# Fitting an antibody Fv to a HicB-like antitoxin

How does an antibody grip a surface crowded with carboxylates? This site, on a HicB-like antitoxin domain-containing protein from Exiguobacterium, mixes acidic loops with β-strands and a partly hydrophobic helix face, so a binder must reconcile charge, hydrogen bonding and shape. All structures and outcomes here come from computation rather than measurement.

Target: MQKFKYYAVITPDLEDGGFLVRFPDLENVYTEGETLLESVKHAEEVLESMLEVMIDYNDEFSPPSPVSEITIAEGESLVAVEVNVTPKGTTGDFRR

Starting Fv: VH: QVHLVQSGAEVKKPGASVKVSCKASGYTFTNGILHWVRQAPGQRLEWMGWINLKNGNTRYSQKFQDRVTITRDTSASTAYMELSSLRSEDTAVYYCALPYFSAGGRLKVIWGQGTMVTVSS VL: DIVMTQSPDSLAVSLGERATINCKSSQNLSESAAALIPLAWYQQKPGQPPKLLFYWASRRQSGVPDRFSGSGSGTDFTLTISSLQAEDVAVYYCHQQYFNVQTFGGGTKVEIK

Modelled complex:
């Protein structure tokens, strides 16, 4: 089990309603939600799922940026998303 | 408002190297991922690799991994792609591309104008 | 790597008629129901760089006419032009970003019949 923390940027979708979620450091991780709370839950789910896939396939990905380096626009929210990933095929004993 | 301008066309002999530049204006070259994509005449688009503009980390296509080097100069707002040990099949237009998110969370991708590299004996 | 297979390779369509372009990935492009699918469509005209039409499979880029639509999930994706116009003559590419190693489809040339 390995812990990861990335910042997500959550943007109100003024055209379609709800919220769009992106990860500034991860070009392949996106989600959406109808409410801000749902968006955060989806952000956790997709971050964990995609990190698991990338680790299992040995696909390199960027380390997280510190919050001071992330710029957001008016109306956007910046949310810390922390997940635990246990890579498939790992035989080690990870504490929970 | 965001523009990518690439260096001019080049003619090279087999075995040589080429270094193509991609200069940004209207964009702060301190974050984002910049990509290099090529297209041989009449062929599909082919992804070569990317560079993280903040930290300089790179990821390359397996096909090019042994011959390509992508770098950037943050102070000049310029990225570079160098391809070594050129062969005739490396004749192509080479593009840089920069995805970024505009206001409203919507994706934009800016492409450079392309750089023709011709490899001939 | 993920292979993106486009069909047909070329397509001739009368003005005002529907054009349908298919793209199939060698593996599922999503591992979570919540994920936005990392599949894009590009239009490319001779001598020009590609132009983004759709991302996340169905999300329209600003300025793209309503006659274009993107759809699909899993391994099967479609770009549709409901009423072909002369300015739509181009090559169309699908593009995947599921892994950081990215791939394009082989392209579909659209022409006026």

HC and LC mark the binder's heavy and light chains, each numbered sequentially. Residues without a chain label belong to the target. Each design is built on the reference, the best so far, and compared with it.

## Design 1: HC Gly104Asp + LC Arg59Gly

Versus the starting reference, this pair is predicted to bind worse. HC Asp104 brings a negative charge near Glu15, where the CDR-H3 glycine only brushed the target. In CDR-L2, LC Gly59 gives up arginine's salt bridges to Asp13 and Glu32. Both changes plausibly hurt on an acidic surface, and neither is kept.

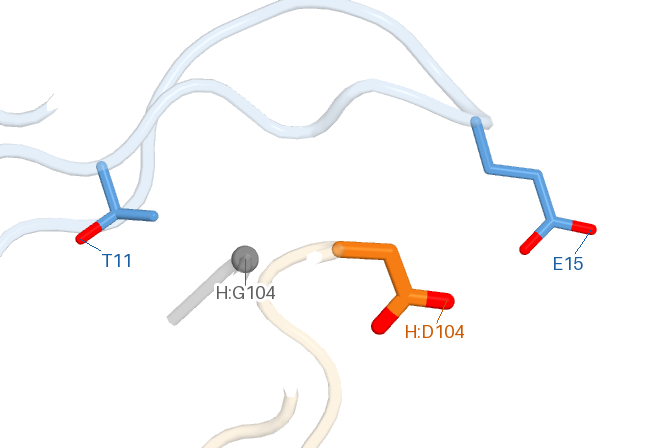
HC Gly104Asp near Thr11 and Glu15, with the old side chain gray, the new one orange and target residues blue. The close-ups each come from a single predicted structure, whose polar contacts are dashed; the text goes by what most predictions agree on, which may be fewer bonds.

## Design 2: HC Phe101Glu + HC Gly104Ala + LC Glu31Gln

Looking at these changes, the computed binding verdict is neutral. HC Glu101 trades phenylalanine's contact with Tyr30 for a salt bridge to Arg22, perhaps an even exchange. HC Ala104 stays peripheral, and LC Gln31 in CDR-L1 shifts from Val53 to Ser49 and Met50. The reference stands.

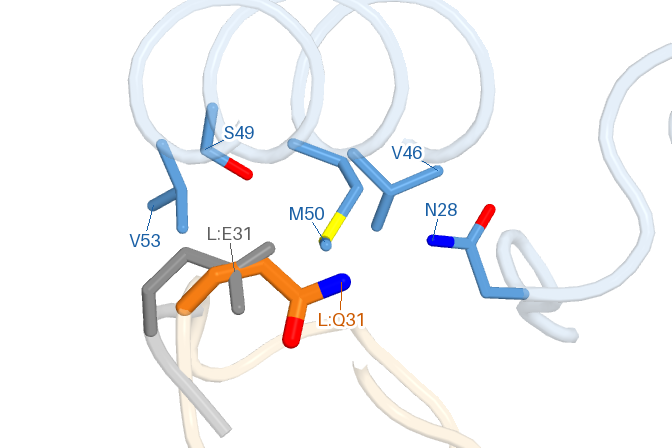
LC Glu31Gln with Asn28, Val46, Ser49, Met50 and Val53.

## Design 3: HC Gly105Asp + LC Tyr98Phe

In the model, this pair appears to be neutral. HC Asp105 finds no lasting partner where glycine grazed the target. In CDR-L3, LC Phe98 loses a backbone hydrogen bond to Asn28 but still covers Met50 and Val53, suggesting the hydroxyl is dispensable. Neither change is kept.

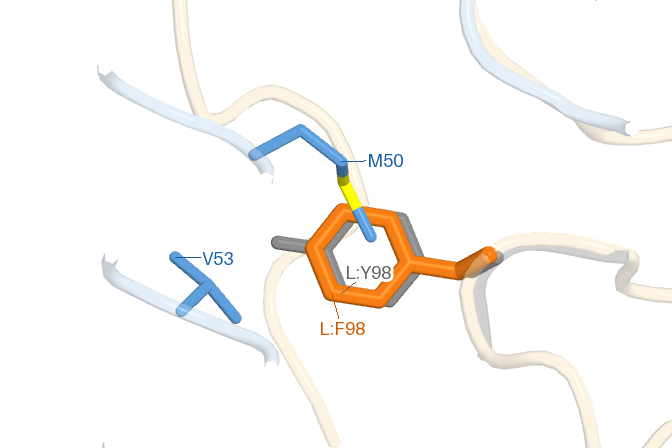
LC Tyr98Phe beside Met50 and Val53.

## Design 4: LC Ser32Gly + LC Trp56Tyr

Versus the reference, this design is predicted to bind far worse. LC Gly32 lacks serine's hydrogen bond to Glu45. The smaller LC Tyr56 keeps Tyr30 and bonds to the Thr31 backbone, but loses Leu20. LC Ala34 also lets go of Thr31 and His42, so CDR-L1 may be loosening. The pair is dropped.

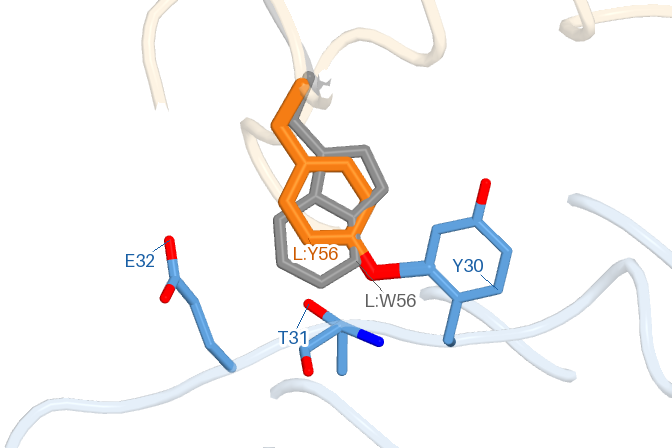
LC Trp56Tyr near Tyr30, Thr31 and Glu32, with the old binder laid onto the new pose.

## Design 5: HC Lys54Asp + LC Ser32Lys

For this pair, the predicted verdict is strongly unfavorable. In CDR-H2, HC Asp54 forfeits lysine's salt bridge to Glu69 and hydrogen bond to Ser65. LC Lys32 leaves Glu45 to lie along Ser49 and Val53 and pair with Glu52. That new bridge does not rescue the design, which is discarded.

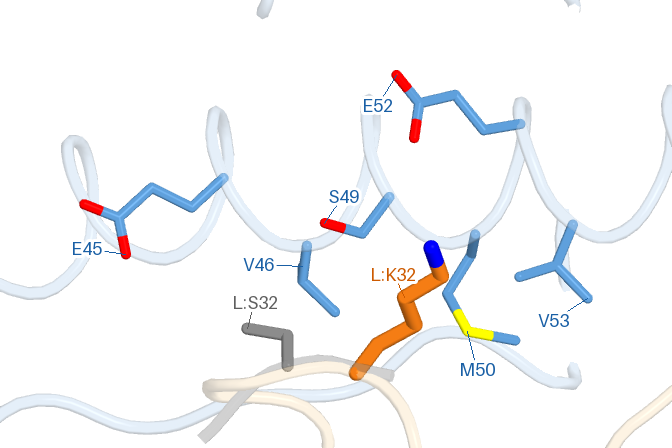
LC Ser32Lys among Glu45, Val46, Ser49, Met50, Glu52 and Val53.

## Design 6: LC Ser32Ala + LC Asn100Tyr

By the calculation, these changes appear to boost binding. LC Ala32 exchanges the Glu45 hydrogen bond for a fit against Ser49 and Met50. LC Tyr100 keeps asparagine's backbone bond to Asp59 and now rests against Glu60 as well as bonding to it. LC Glu31 gains a hydrogen bond to Tyr57, and LC Ala33 one to Ser49. A better-seated CDR-L1 may offset the salt bridges lost at Glu69 and Asp13. This becomes the reference.

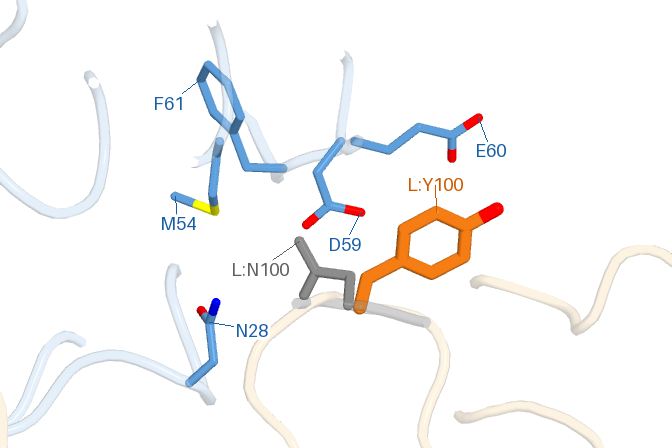
LC Asn100Tyr with Asn28, Met54, Asp59, Glu60 and Phe61.

## Design 7: HC Arg106Ser + LC Leu36Pro

Against the new reference, this pair is expected to bind far worse. The model cannot place the binder reliably, so only the old contacts offer clues. HC Arg106 bridges Asp13, Glu15 and Asp16, which serine cannot do. LC Leu36 pairs backbone to backbone with Tyr30, which proline, lacking an amide hydrogen, could disrupt. Both originals stay.

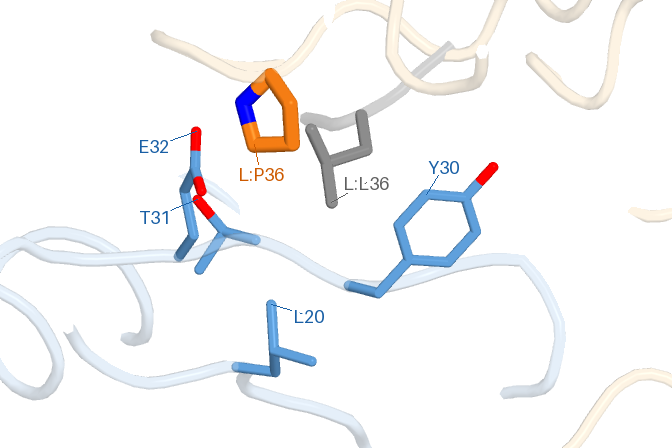
LC Leu36Pro with Leu20, Tyr30, Thr31 and Glu32.

## Design 8: HC Ala103Ser + LC Ala33Leu

Here the modelled verdict is neutral. HC Ser103, like alanine, only skims Leu14. LC Leu33 keeps the bond to Ser49, which uses the binder's backbone and so may care little about the added bulk. The reference is unchanged.

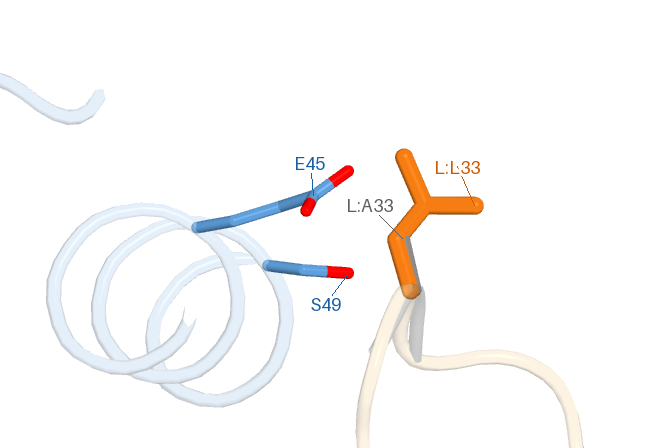
LC Ala33Leu near Glu45 and Ser49.

## Design 9: HC Arg59Met + HC Gly104Leu + HC Gly105Ile

Per the prediction, this trio appears to compromise binding severely. No trustworthy arrangement of the complex emerges. HC Met59 cannot reproduce arginine's salt bridge to Glu60, and bulky replacements for the glycines may crowd CDR-H3 near Pro12 or restrict its shape. The causes cannot be separated, and nothing is kept.

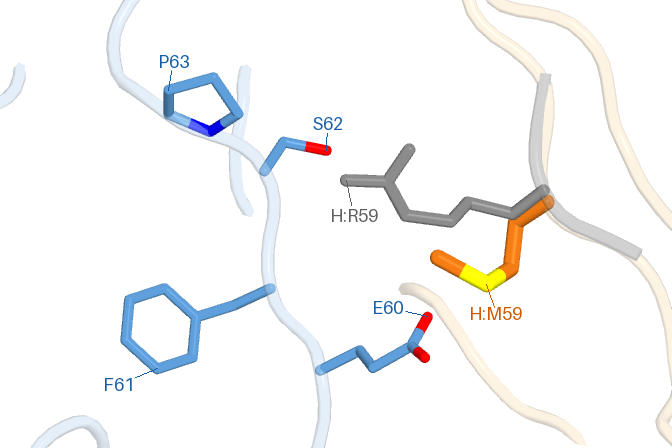
HC Arg59Met near Glu60, Phe61, Ser62 and Pro63, with the variant laid onto the earlier design's pose.

## Design 10: HC Ile33Tyr + LC Ala34Leu

Versus the reference, this design is predicted to bind better. In CDR-H1, HC Tyr33 preserves isoleucine's contact with Glu27 and adds a hydrogen bond to the Pro24 backbone. LC Leu34 retains the backbone bond to Thr31 and reaches His42 and Glu45, where alanine met Val46. Either longer side chain could be filling spare room, and both enter the reference.

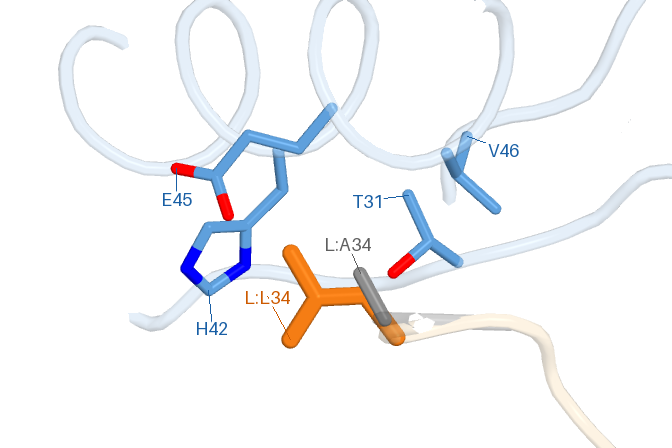
LC Ala34Leu with Thr31, His42, Glu45 and Val46.

## Design 11: HC Asn31Gln + LC Glu31Val + LC Ala33Ser

Looking at these changes, the computed verdict is strongly unfavorable. HC Gln31 remains marginal near Thr71. LC Val31 moves to Met50 and Val53, abandoning glutamate's hydrogen bond to Tyr57, while LC Ser33 loses the Ser49 bond. CDR-L1's weakened polar hold on the helix is a likely cause, though HC Tyr33 also releases Pro24. The reference stands.

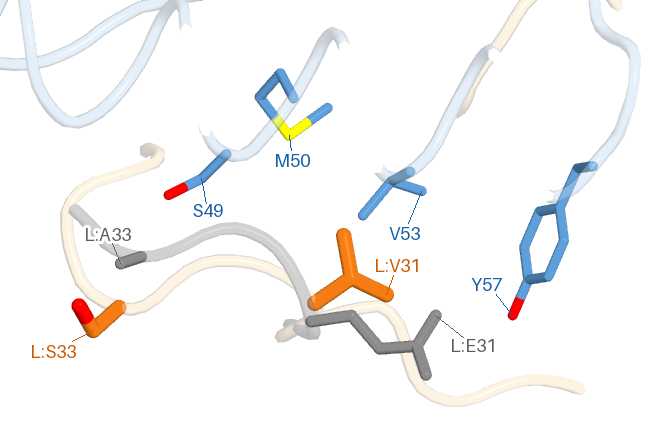
LC Glu31Val + LC Ala33Ser with Ser49, Met50, Val53 and Tyr57.

## Design 12: HC Tyr33Phe + LC Phe99Tyr

In the model, this pair appears to compromise binding. HC Phe33 still lies against Glu27 but has no hydroxyl for the Pro24 backbone. LC Tyr99 keeps Met54, Tyr57 and Asp59 while losing Val53. Either loss could matter, and neither change is kept.

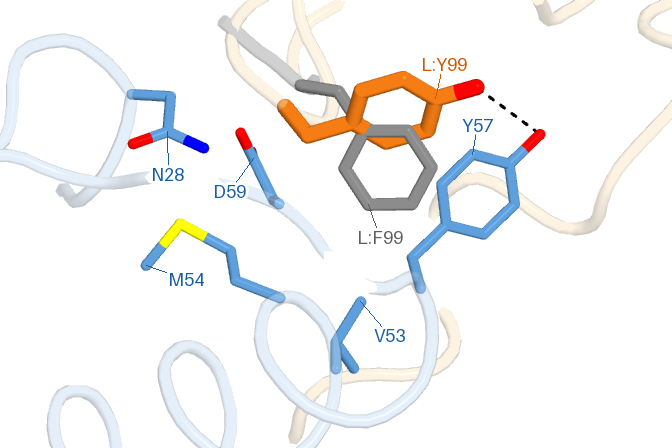
LC Phe99Tyr with Asn28, Val53, Met54, Tyr57 and Asp59.

## Design 13: HC Gly105Ala + LC Tyr98Phe + LC Val101Pro

Relative to the reference, this trio is expected to bind better. HC Ala105 settles against Asp13 and Leu20, where glycine made only glancing contact. LC Phe98 preserves tyrosine's contacts with Asn28, Met50 and Val53. LC Pro101, like valine, has no steady partner, but may stiffen CDR-L3. Elsewhere, HC Trp50 meets Glu27 and HC Arg59 bridges to Asp59. All three changes carry forward, with the credit undivided.

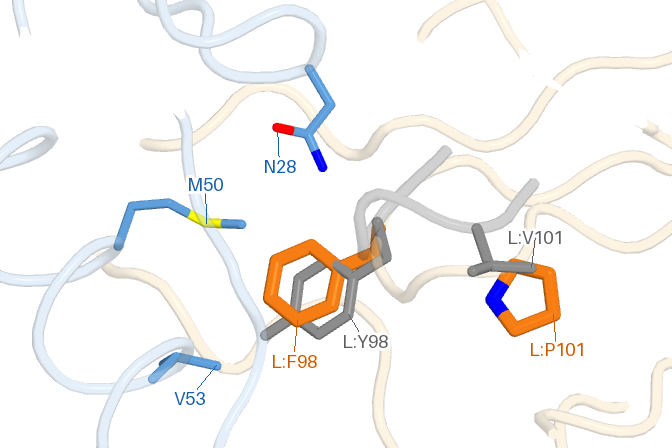
LC Tyr98Phe + LC Val101Pro with Asn28, Met50 and Val53.

## Design 14: HC Phe101Trp + LC Leu36Ala + LC Tyr100Val

For this set, the predicted verdict is unfavorable. HC Trp101 adds Arg22 to its neighbors Leu20 and Tyr30. LC Ala36 keeps the Tyr30 backbone pairing but no longer covers Thr31 and Glu32. LC Val100 cannot make tyrosine's hydrogen bond, which in this reference goes to Glu27, and HC His35 and LC Gln102 lose Glu27 too. That unravelling may contribute, and the set is dropped.

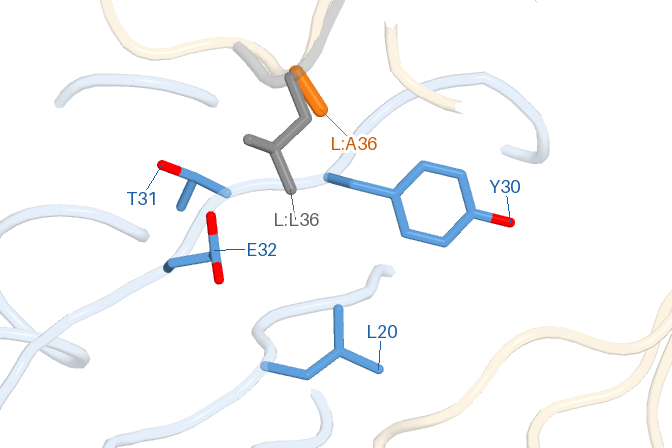
LC Leu36Ala with Leu20, Tyr30, Thr31 and Glu32.

## Design 15: HC Lys54Asn + LC Ala33Pro + LC Phe98Leu

By the calculation, these changes appear to be neutral. HC Asn54 bonds to the backbone of Glu69, which lysine leaned against. LC Pro33 loses the Ser49 bond, and LC Leu98 keeps Asn28 and Met50 while LC Phe99 takes over Val53. LC Glu31 also leaves Tyr57, and the contacts do not clearly explain why these losses are tolerated. The reference stays.

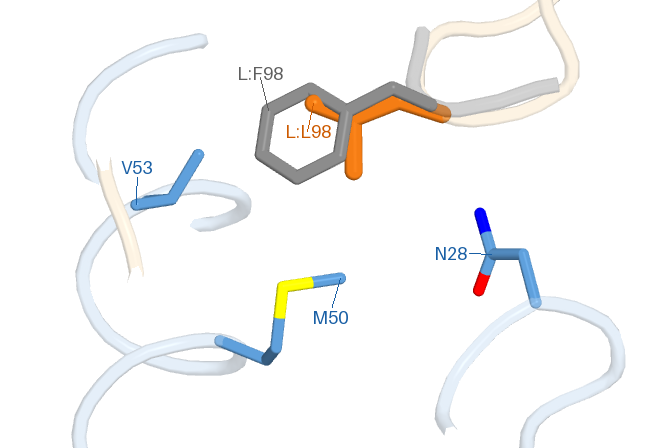
LC Phe98Leu beside Asn28, Met50 and Val53.

## Design 16: HC Tyr33Asn + LC Leu36Tyr

Versus the reference, this pair is predicted to bind far worse. The shorter HC Asn33 loses Pro24 and hardly reaches Glu27. LC Tyr36 adds contact with Leu20 and a hydrogen bond to Glu32, but the Tyr30 backbone pairing disappears. Its ring may push CDR-L1 out of position, as LC Glu31 and LC Ala32 also lose helix contacts. Both changes are discarded.

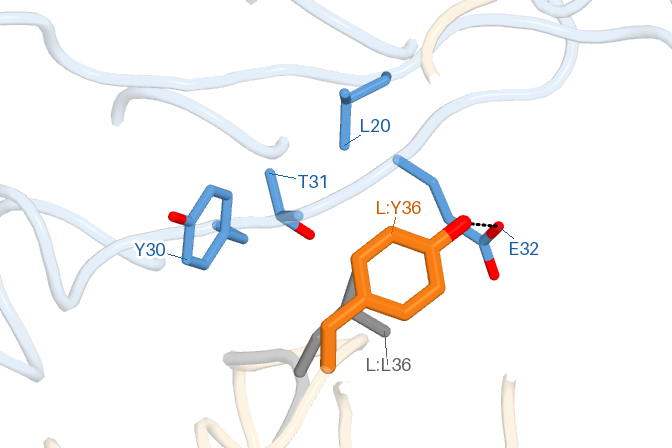
LC Leu36Tyr with Leu20, Tyr30, Thr31 and Glu32.

## Design 17: HC Ala105Gly + LC Ala35Gly + LC Phe98Leu

Here the modelled verdict is unfavorable. HC Gly105 gives up alanine's fit against Asp13 and Leu20, LC Gly35 loses faint contacts with Tyr30 and Val46, and LC Leu98 again misses Val53. Since that leucine appears in neutral design 15, suspicion leans toward the glycines and their flexibility. None is kept.

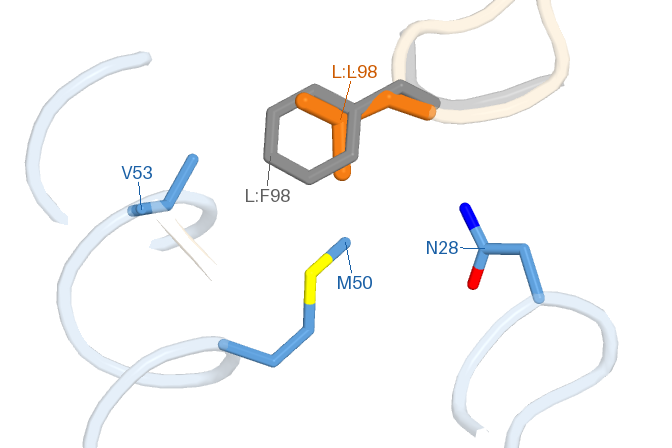
LC Phe98Leu with Asn28, Met50 and Val53.

## Design 18: HC Arg59Phe + LC Leu36Ile

Per the prediction, this pair appears to compromise binding. HC Phe59 still touches Glu60, but lacks arginine's bond to that backbone and its salt bridge to Asp59. LC Ile36 reproduces leucine's contacts, making the lost arginine the likelier cause. The reference stands.

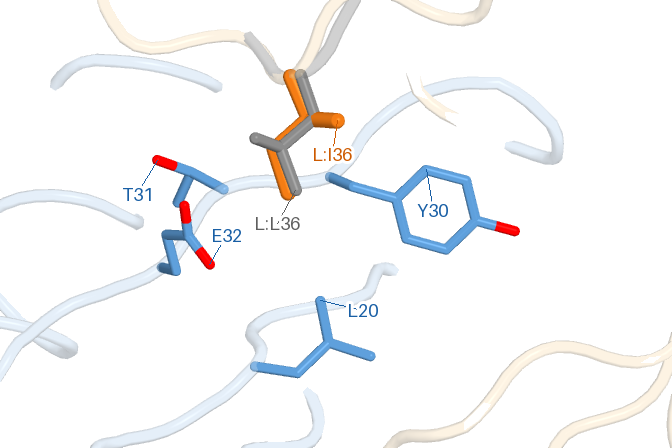
LC Leu36Ile with Leu20, Tyr30, Thr31 and Glu32.

## The resulting Fv

Design 13 is the overall best, with a confidently modelled interface and far better predicted binding than the start. It carries HC Ile33Tyr + HC Gly105Ala + LC Ser32Ala + LC Ala34Leu + LC Tyr98Phe + LC Asn100Tyr + LC Val101Pro.

Final Fv: VH: QVHLVQSGAEVKKPGASVKVSCKASGYTFTNGYLHWVRQAPGQRLEWMGWINLKNGNTRYSQKFQDRVTITRDTSASTAYMELSSLRSEDTAVYYCALPYFSAGARLKVIWGQGTMVTVSS VL: DIVMTQSPDSLAVSLGERATINCKSSQNLSEAALALIPLAWYQQKPGQPPKLLFYWASRRQSGVPDRFSGSGSGTDFTLTISSLQAEDVAVYYCHQQFFYPQTFGGGTKVEIK

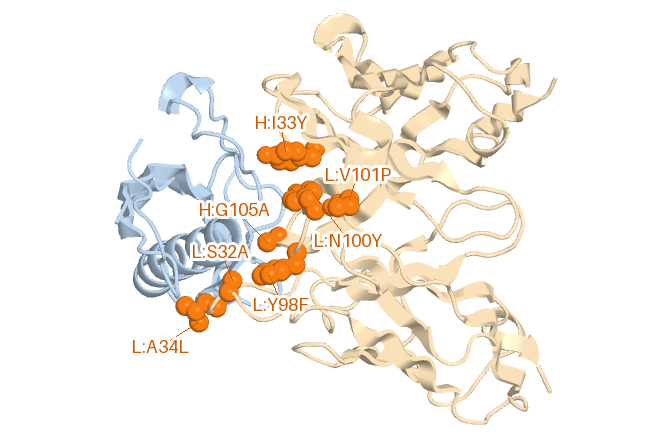
The whole final complex, with the target pale blue, the binder pale orange and side chains that differ from the start as orange spheres.

## What this target wants

Every design combines changes, so preferences at single positions are inferences. The predictions favor arginines facing the acidic patches: HC Arg106 at Asp13, Glu15 and Asp16, HC Arg59 at Asp59 and Glu60, and LC Arg59 at Glu32. They favor hydrogen-bond donors around Glu27, namely HC His35 and LC Gln97, Tyr100 and Gln102, with HC Tyr33 reaching on to the Pro24 backbone.

Along the Tyr30 strand, they favor a medium aliphatic residue at LC 36 that preserves backbone pairing, with LC Trp56 and HC Phe101 covering Leu20 and Tyr30. Against the helix, they favor leucine at LC 34, a hydrophobic residue at LC 98 and a polar one at LC 31. Alanine suits the close approaches at LC 32 and HC 105.

The predictions argue against removing those arginines, placing an acid near Glu15, enlarging both HC 104 and 105, adding glycines to CDR-L1, or putting proline or tyrosine at LC 36.